The starting design was a helical minibinder of 73 residues, set against a LytTR family transcriptional regulator from Lactiplantibacillus. All structures and binding outcomes described here were computed, and none was measured.

Target sequence: MKIEYDWRAGMDRETLYVTAHPSNRQWVTKLLHQEQLTVQSALNGHTYRLDYHEIVTITALTQQSCVRTLSGQTYYVAGRLKALQYLAAAGLMRINNTTILNLALITNFGTEKYARLVVETTTGQQLIVSRHYAKQIREALLCTKR

Starting binder sequence: DEEEKKIKELIERLVKRNIKVYRKLIKNPNSPENKRKFKIAYRKRLLIMKFQANGGSLEEMREVLRKLKALMQ

This is the structural model for those sequences.
Amino acid sequence: MKIEYDWRAGMDRETLYVTAHPSNRQWVTKLLHQEQLTVQSALNGHTYRLDYHEIVTITALTQQSCVRTLSGQTYYVAGRLKALQYLAAAGLMRINNTTILNLALITNFGTEKYARLVVETTTGQQLIVSRHYAKQIREALLCTKR
Amino acid sequence: DEEEKKIKELIERLVKRNIKVYRKLIKNPNSPENKRKFKIAYRKRLLIMKFQANGGSLEEMREVLRKLKALMQ
């Protein structure tokens, strides 16, 4: 990847404009987010940036996703869970068709029916990891040989 | 292979310590001091989870332990 810089003094100091081929969207997004997700407040619609470590879950809605934080606050983020797959590198991984979970918050887990997992978080929540995702999650939580 | 088991047991202890830290910090989640400590605890857990998911040679395990020790300061 070739990167060139063009610094212009007359630009808005609070705005970073990024222009690149669409195929670069995911890695540029990862590079520039600084471990933060851009969200909208459920209360007033204002835009905020959340640190990844503050996020507990991201849950699918019809055309957007709902973000729940350690403090119990709710935010919205544009796009469906598929658009957020880049967060997996930061430990924010899908556990089923509707939920991304911050794996750093898991305190224990156990086997559930139909090859699923149940996990418990630091916040006291219990969540189901579906069969499709269970191997991946188990590997992140246990020392395994590949 | 005894060294591999020893490292694995150490990693499990570090996970338990990390979880204990989280439980303490969650009692006051909005404290500026605790927010900084959450970030450190998160980075430690992420490094541990990457090691657990990939496994690795003994040399890779030693490198992960060195990085974890650096973060614990």
């Amino acid at each position: 990847m070739k990167i060139e810089y063009d610094w212009r003094a007359g630009m808005d100091r609070e705005t970073l404009y990024v222009t690149a081929h669409p195929s670069n969207r995911q890695w540029v997004t990862k590079l520039l987010h600084q471990e933060q997700l851009t969200v909208q407040s459920a209360l007033n619609g204002h835009t905020y940036r959340l640190d990844y470590h503050e996020i507990v879950t991201i849950t699918a809605l019809t055309q957007q996703s709902c973000v729940r934080t350690l403090s119990g606050q709710t935010y919205y983020v544009a796009g469906r869970l598929k658009a957020l797959q880049y967060l997996a590198a930061a430990g924010l991984m899908r556990i089923n068709n509707t939920t991304i979970l911050n794996l750093a918050l898991i305190t224990n887990f156990g086997t559930e029916k139909y090859a699923r997992l149940v996990v418990e978080t630091t916040t006291g929540q219990q969540l189901i990891v579906s069969r499709h995702y269970a191997k991946q999650i188990r590997e992140a939580l246990l020392c395994t040989k590949r | 292979d005894e060294e591999e088991k020893k490292i694995k047991e150490l990693i499990e202890r570090l996970v338990k310590r990390n979880i204990k830290v989280y439980r303490k910090l969650i009692k006051n989640p909005n404290s500026p001091e605790n927010k900084r400590k959450f970030k450190i605890a998160y980075r430690k857990r992420l490094l541990i989870m990457k090691f657990q998911a990939n496994g690795g040679s003994l040399e890779e395990m030693r490198e992960v332990l060195r990085k974890l020790k650096a973060l614990m300061q």

The binder met the target with its first two helices. On helix 1, K8 and I11 lay against target C143, I19 against T107, Y22 against L105, and I26 against L70 and T122. Helix 2 ran from target L70 and H53, past A90 and A104, to the stretch from E139 to C143, mixing nonpolar packing with hydrogen bonds to the target backbone. Each new design introduced one or two swaps into the template, meaning the best design so far, which at first was the starting sequence.

## Design 1: I26V and R43Y

I26V shortened the binder side chain resting on target L70 and T122, while R43Y replaced the arginine that formed a salt bridge with target E35. Predicted binding fell far below that of the template. No reliable complex emerged. Reduced packing and the lost charge pair were both plausible causes, but could not be separated.

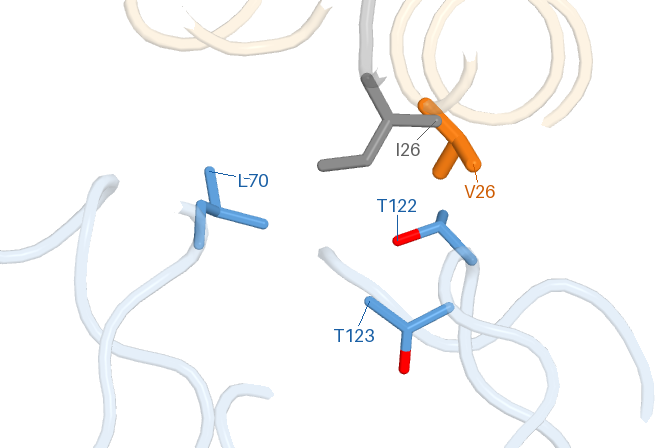
I26V beside target L70, T122 and T123, with the old side chain gray, the new one orange and target residues blue. Here and below, any dashes link polar atoms that lie close in one sampled model; the text follows the consensus of the predictions, so the two can differ.

## Design 2: E4W and I19T

In binder helix 1, E4 had no lasting target contact, whereas I19 lay against target T107. With E4W and I19T, modelled binding became much worse, and the binder's placement was uncertain. The smaller, more polar threonine may have packed poorly, although the tryptophan could also have contributed.

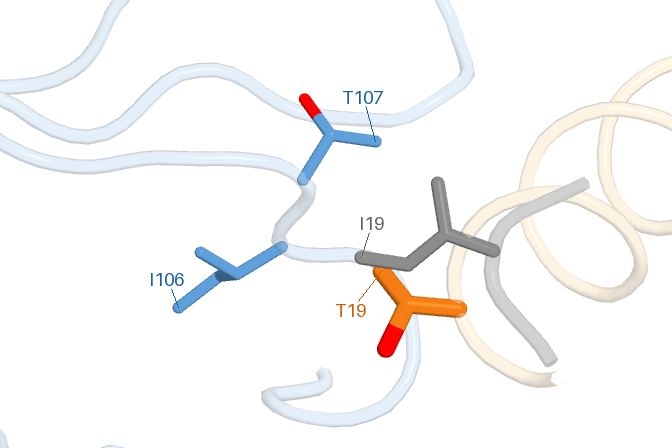
I19T near target I106 and T107, with the variant laid onto the template's pose.

## Design 3: I26A and N30G

I26A cut back the binder's contact residue for target L70 and T122, and N30G removed a loop side chain that grazed target S71. The variant was predicted to bind far less tightly than the template. It had no dependable pose, perhaps because alanine offered too little surface or glycine loosened the loop.

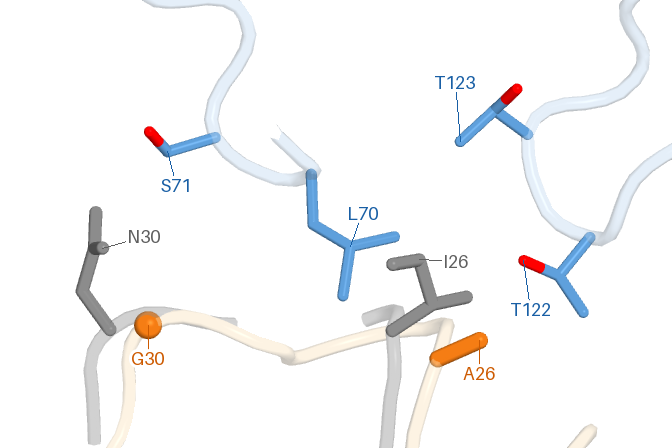
I26A and N30G with target L70, S71, T122 and T123.

## Design 4: L14K

L14K put a charge at a helix 1 position that made no consistent contact with the target. The result was a worse predicted binder. Lysine did not engage the target either, but target T122 now met binder Y22 instead of I26, and binder R45 lost its hydrogen bond to the backbone of target A104. The leucine may have supported the interface indirectly, through the binder's own packing.

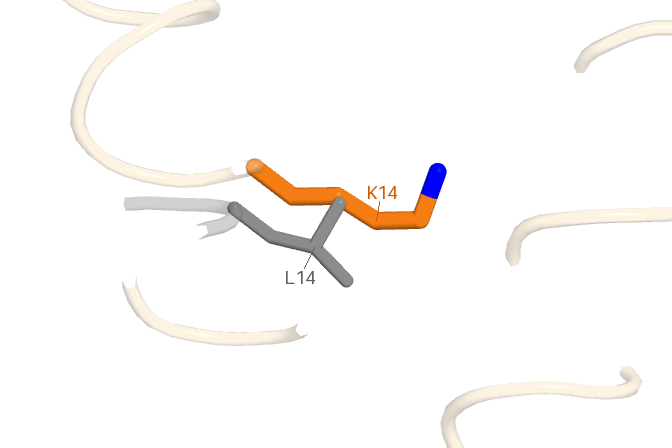
L14K, with no target residue close enough to be drawn.

## Design 5: K39T

Binder K39, in helix 2, rested against target H53. Given K39T, the variant was expected to fall far short of the template. Its position on the target was unresolved. Threonine lacks lysine's long aliphatic stem and is less suited to a helix, and either property could have mattered.

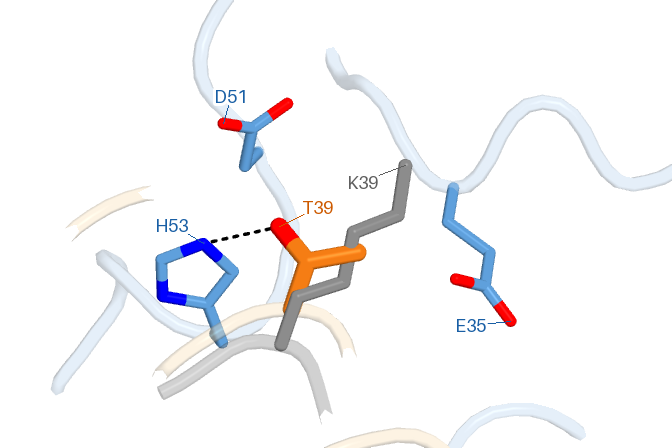
K39T with target E35, D51 and H53.

## Design 6: Y22F and N30V

Y22F removed the hydroxyl from the binder ring lying on target L105, and N30V made the loop residue at the edge of target S71 nonpolar. With these swaps, the modelled complex weakened greatly. No trustworthy contacts remained to show whether the missing hydroxyl or the branched residue in the loop was responsible.

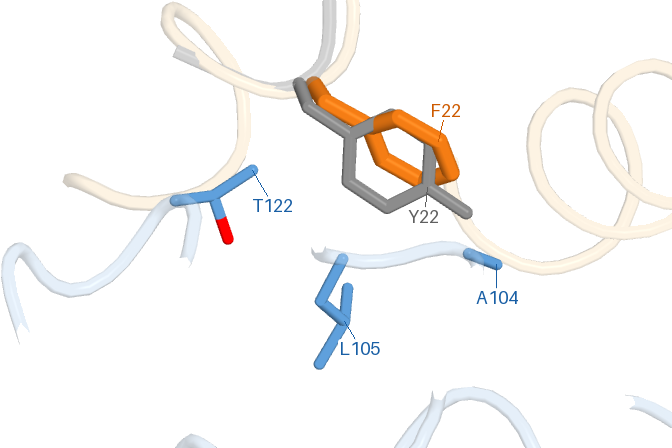
Y22F with target A104, L105 and T122.

## Design 7: R23K

R23K retained the positive charge of a helix 1 residue that only brushed target T107 and T122. Computed binding went down relative to the template. The lysine nevertheless settled against T107, so the contacts did not explain the loss.

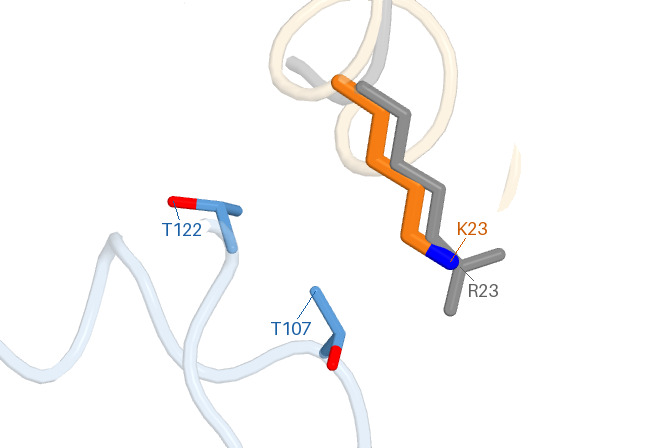
R23K with target T107 and T122.

## Design 8: R45Y

Binder R45 lay against target A104 and hydrogen-bonded to the backbone of A104 and I106. With R45Y, predicted binding became far worse, and no convincing pose was found. Arginine can donate hydrogen bonds to several backbone carbonyls at once, an arrangement that a rigid ring with a single hydroxyl probably could not reproduce.

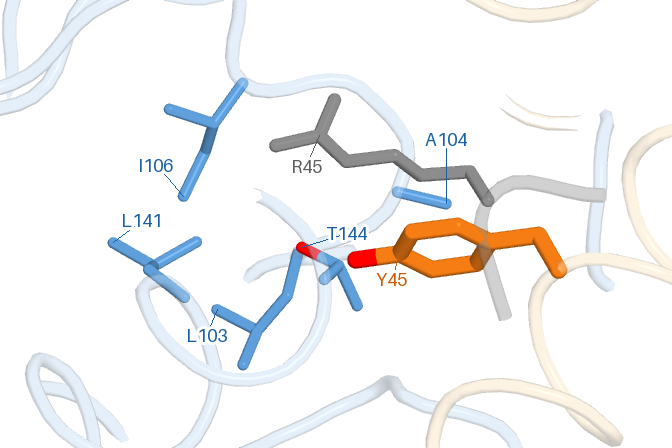
R45Y with target L103, A104, I106, L141 and T144.

## Design 9: R17E

R17E reversed the charge of a helix 1 residue that had no persistent target contact. This variant was predicted to bind far more tightly, and it replaced the starting design as the template. Glutamate also stayed clear of the target, leaving the gain unexplained by contacts. One possibility is that it eased repulsion within a binder rich in lysine and arginine.

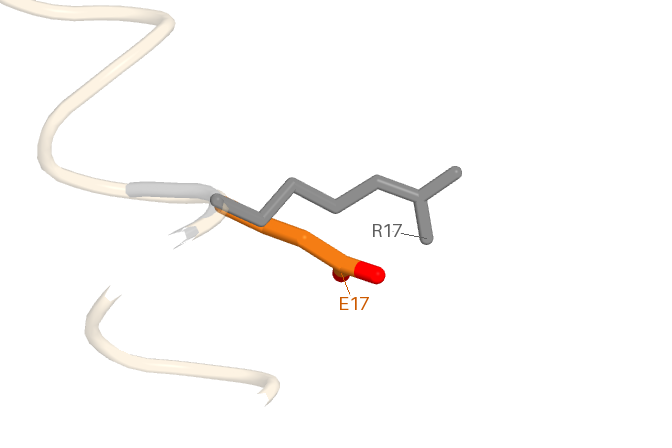
R17E, with no target residue near enough to appear.

## Design 10: F38V

F38V replaced the helix 2 ring that leaned on target L70 with a small branched side chain. The prediction was for a much worse binder than the R17E template. Valine only skimmed target H53 and L70, suggesting that it was too short. New contacts from binder R23, I26 and P29 to target T107, T123 and L70, respectively, did not compensate.

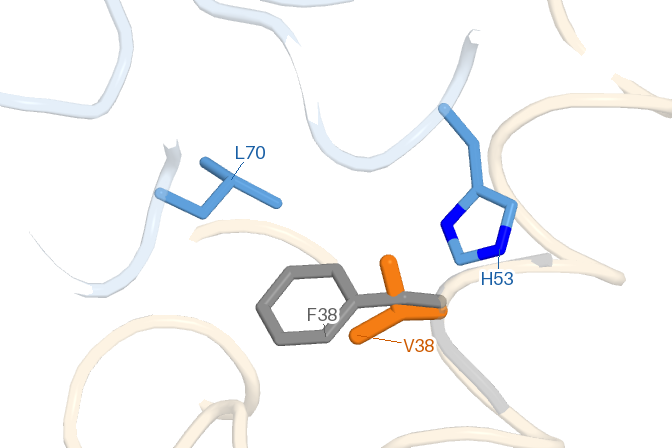
F38V with target H53 and L70.

## Design 11: R23Y and Y42F

Binder R23 lightly touched target T107 and T122, while binder Y42 packed against target H53 and A104 and hydrogen-bonded to the A90 backbone. Given R23Y and Y42F, binding was expected to fall far below the template's. Y23 gained packing and a hydrogen bond at T107, and F42 added contact with target Y52. However, the bond to A90 vanished and binder I11 left target C143. The missing hydroxyl was a plausible cause, though neither swap was tested alone.

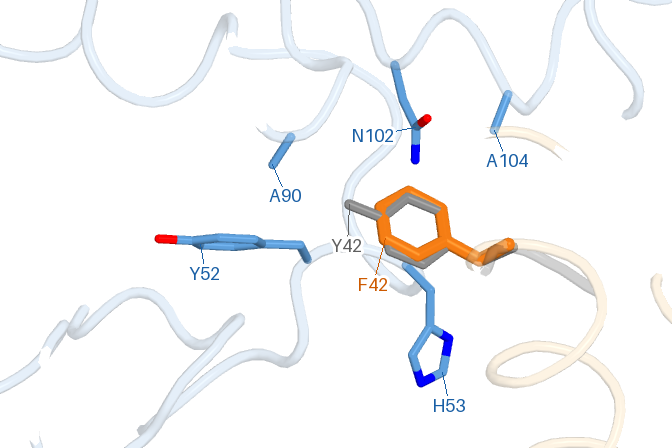
Y42F with target Y52, H53, A90, N102 and A104.

## Design 12: N30E

N30E placed a longer, acidic side chain in the binder loop, where asparagine had scarcely reached target S71. Owing to this swap, the predicted complex weakened. Glutamate both packed against S71 and hydrogen-bonded to it, so the contacts offered no explanation. Possibly the new bond did not repay the cost of drawing a charge partly out of water.

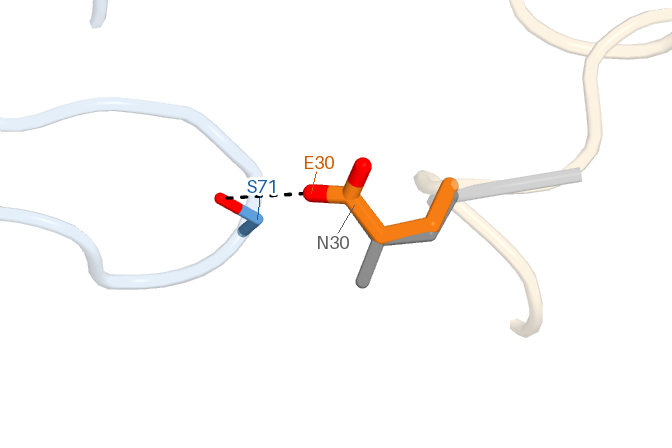
N30E with target S71.

## Design 13: R45I and M49W

R45I removed the binder arginine bonded to the backbone of target A104 and I106, and M49W enlarged its neighbour lying on target L103. Predicted binding dropped sharply, with no well-defined complex. Isoleucine's side chain cannot form those bonds, and tryptophan may have crowded the site, but their separate effects were unknown.

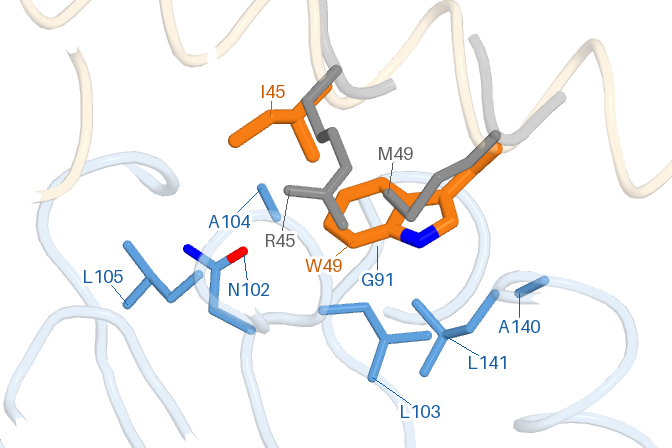
M49W and R45I laid onto the template's pose, with target G91, N102, L103, A104, L105, A140 and L141.

## Design 14: N30E and F38L

Binder N30 grazed target S71, and binder F38 rested on target L70. With N30E and F38L together, predicted binding improved, and both swaps joined R17E in the template. E30 again packed against and bonded to S71, L38 kept the L70 contact, and binder P29 also came to lie on L70. Since N30E alone had been unfavorable, F38L made the difference in this background. Leucine may have let the loop approach while retaining the reach that valine lacked.

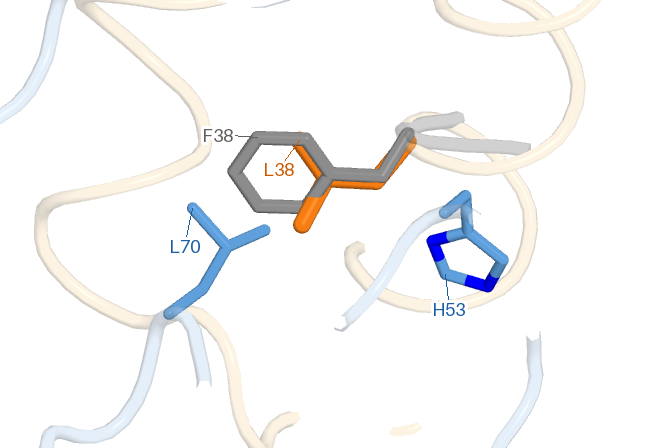
F38L with target H53 and L70.

## Design 15: E30Y and R45I

E30Y replaced the binder glutamate bonded to target S71, and R45I removed the link to the backbone of target A104 and I106. The variant was modelled as binding far less tightly than the template, and could not be placed reliably. This was consistent with a need for arginine, although tyrosine might also have disturbed the loop.

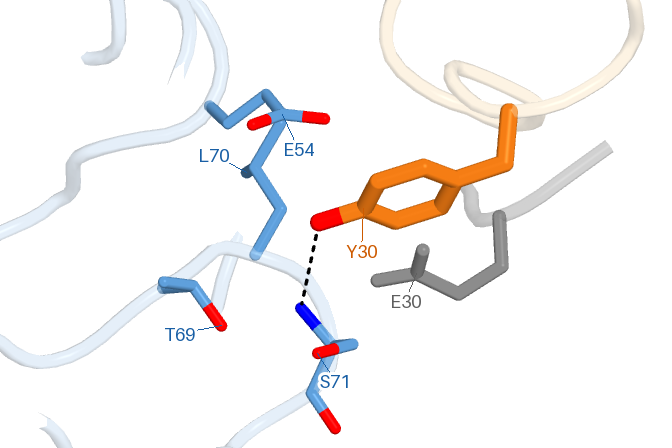
E30Y with target E54, T69, L70 and S71.

## Design 16: E4W and R45I

E4W altered a binder residue now in marginal contact with target K145, while R45I again replaced the partner of target A104 and I106. The outcome was a far worse predicted binder, without a settled pose. Loss of the backbone bonds was the simplest reading, although E4W had also appeared in another strongly disfavored design.

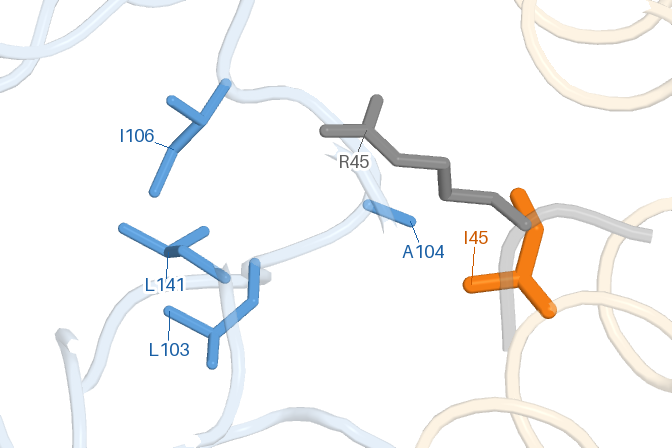
R45I with target L103, A104, I106 and L141.

## Design 17: Q52L and M72K

Binder Q52 hydrogen-bonded to the backbone of target L141, whereas M72, in helix 3, had no regular target contact. Given Q52L and M72K, the variant was expected to bind about as well as the template, which was retained. L52 lay against target A140 and C143, and binder K50 gained a hydrogen bond to the backbone of target A89. These contacts may have offset the lost bond.

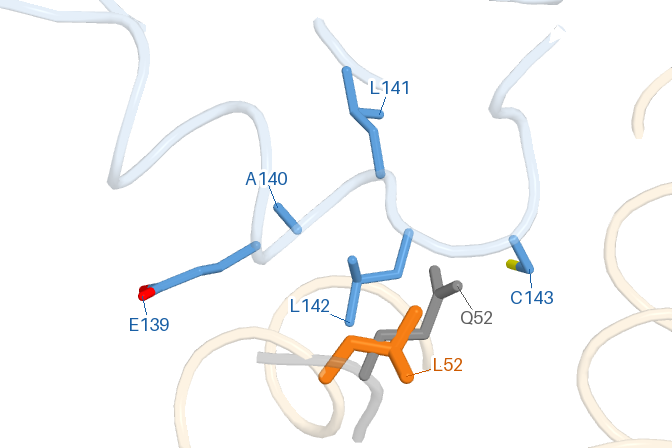
Q52L with target E139, A140, L141, L142 and C143.

## The resulting interface

Design 14 was the best overall. It carried R17E, N30E and F38L, had a confidently modelled interface, and was predicted to bind far better than the starting design.

Final binder sequence: DEEEKKIKELIERLVKENIKVYRKLIKNPESPENKRKLKIAYRKRLLIMKFQANGGSLEEMREVLRKLKALMQ

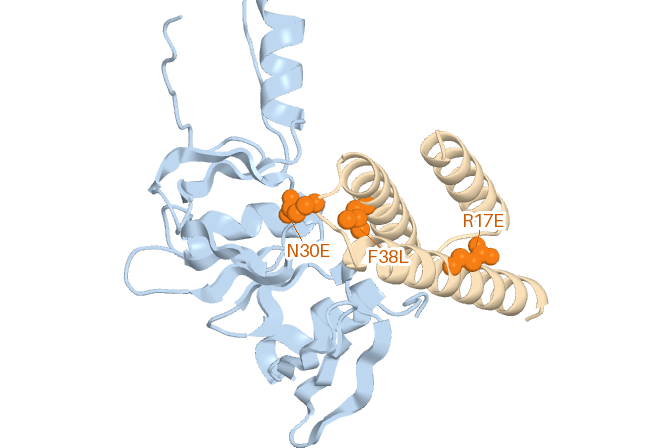
The final complex, with the target pale blue, the binder pale orange and side chains that differ from the start as orange spheres.

The predictions favored a binder anchored through helix 2. Single swaps gave the clearest support for arginine at 45, bonding to the backbone of target A104 and I106, and lysine at 39, lying along target H53. Position 38 called for a nonpolar side chain long enough to reach target L70, with leucine preferred to phenylalanine when E30 was present.

Paired swaps gave weaker support for keeping binder I19 and I26 as nonpolar partners of target T107 and T122, Y22 on L105, Y42 bonded to A90, R43 paired with E35, and M49 on L103. Binder position 52 appeared to accept either glutamine or leucine. Away from the interface, glutamate was favored over arginine at 17, and leucine over lysine at 14.

The predictions argued against replacing R45 or putting short, branched side chains at 38 or 39. They also cautioned against judging a swap by its added contacts, since R23K and N30E each touched the target more closely yet, on their own, lowered computed binding.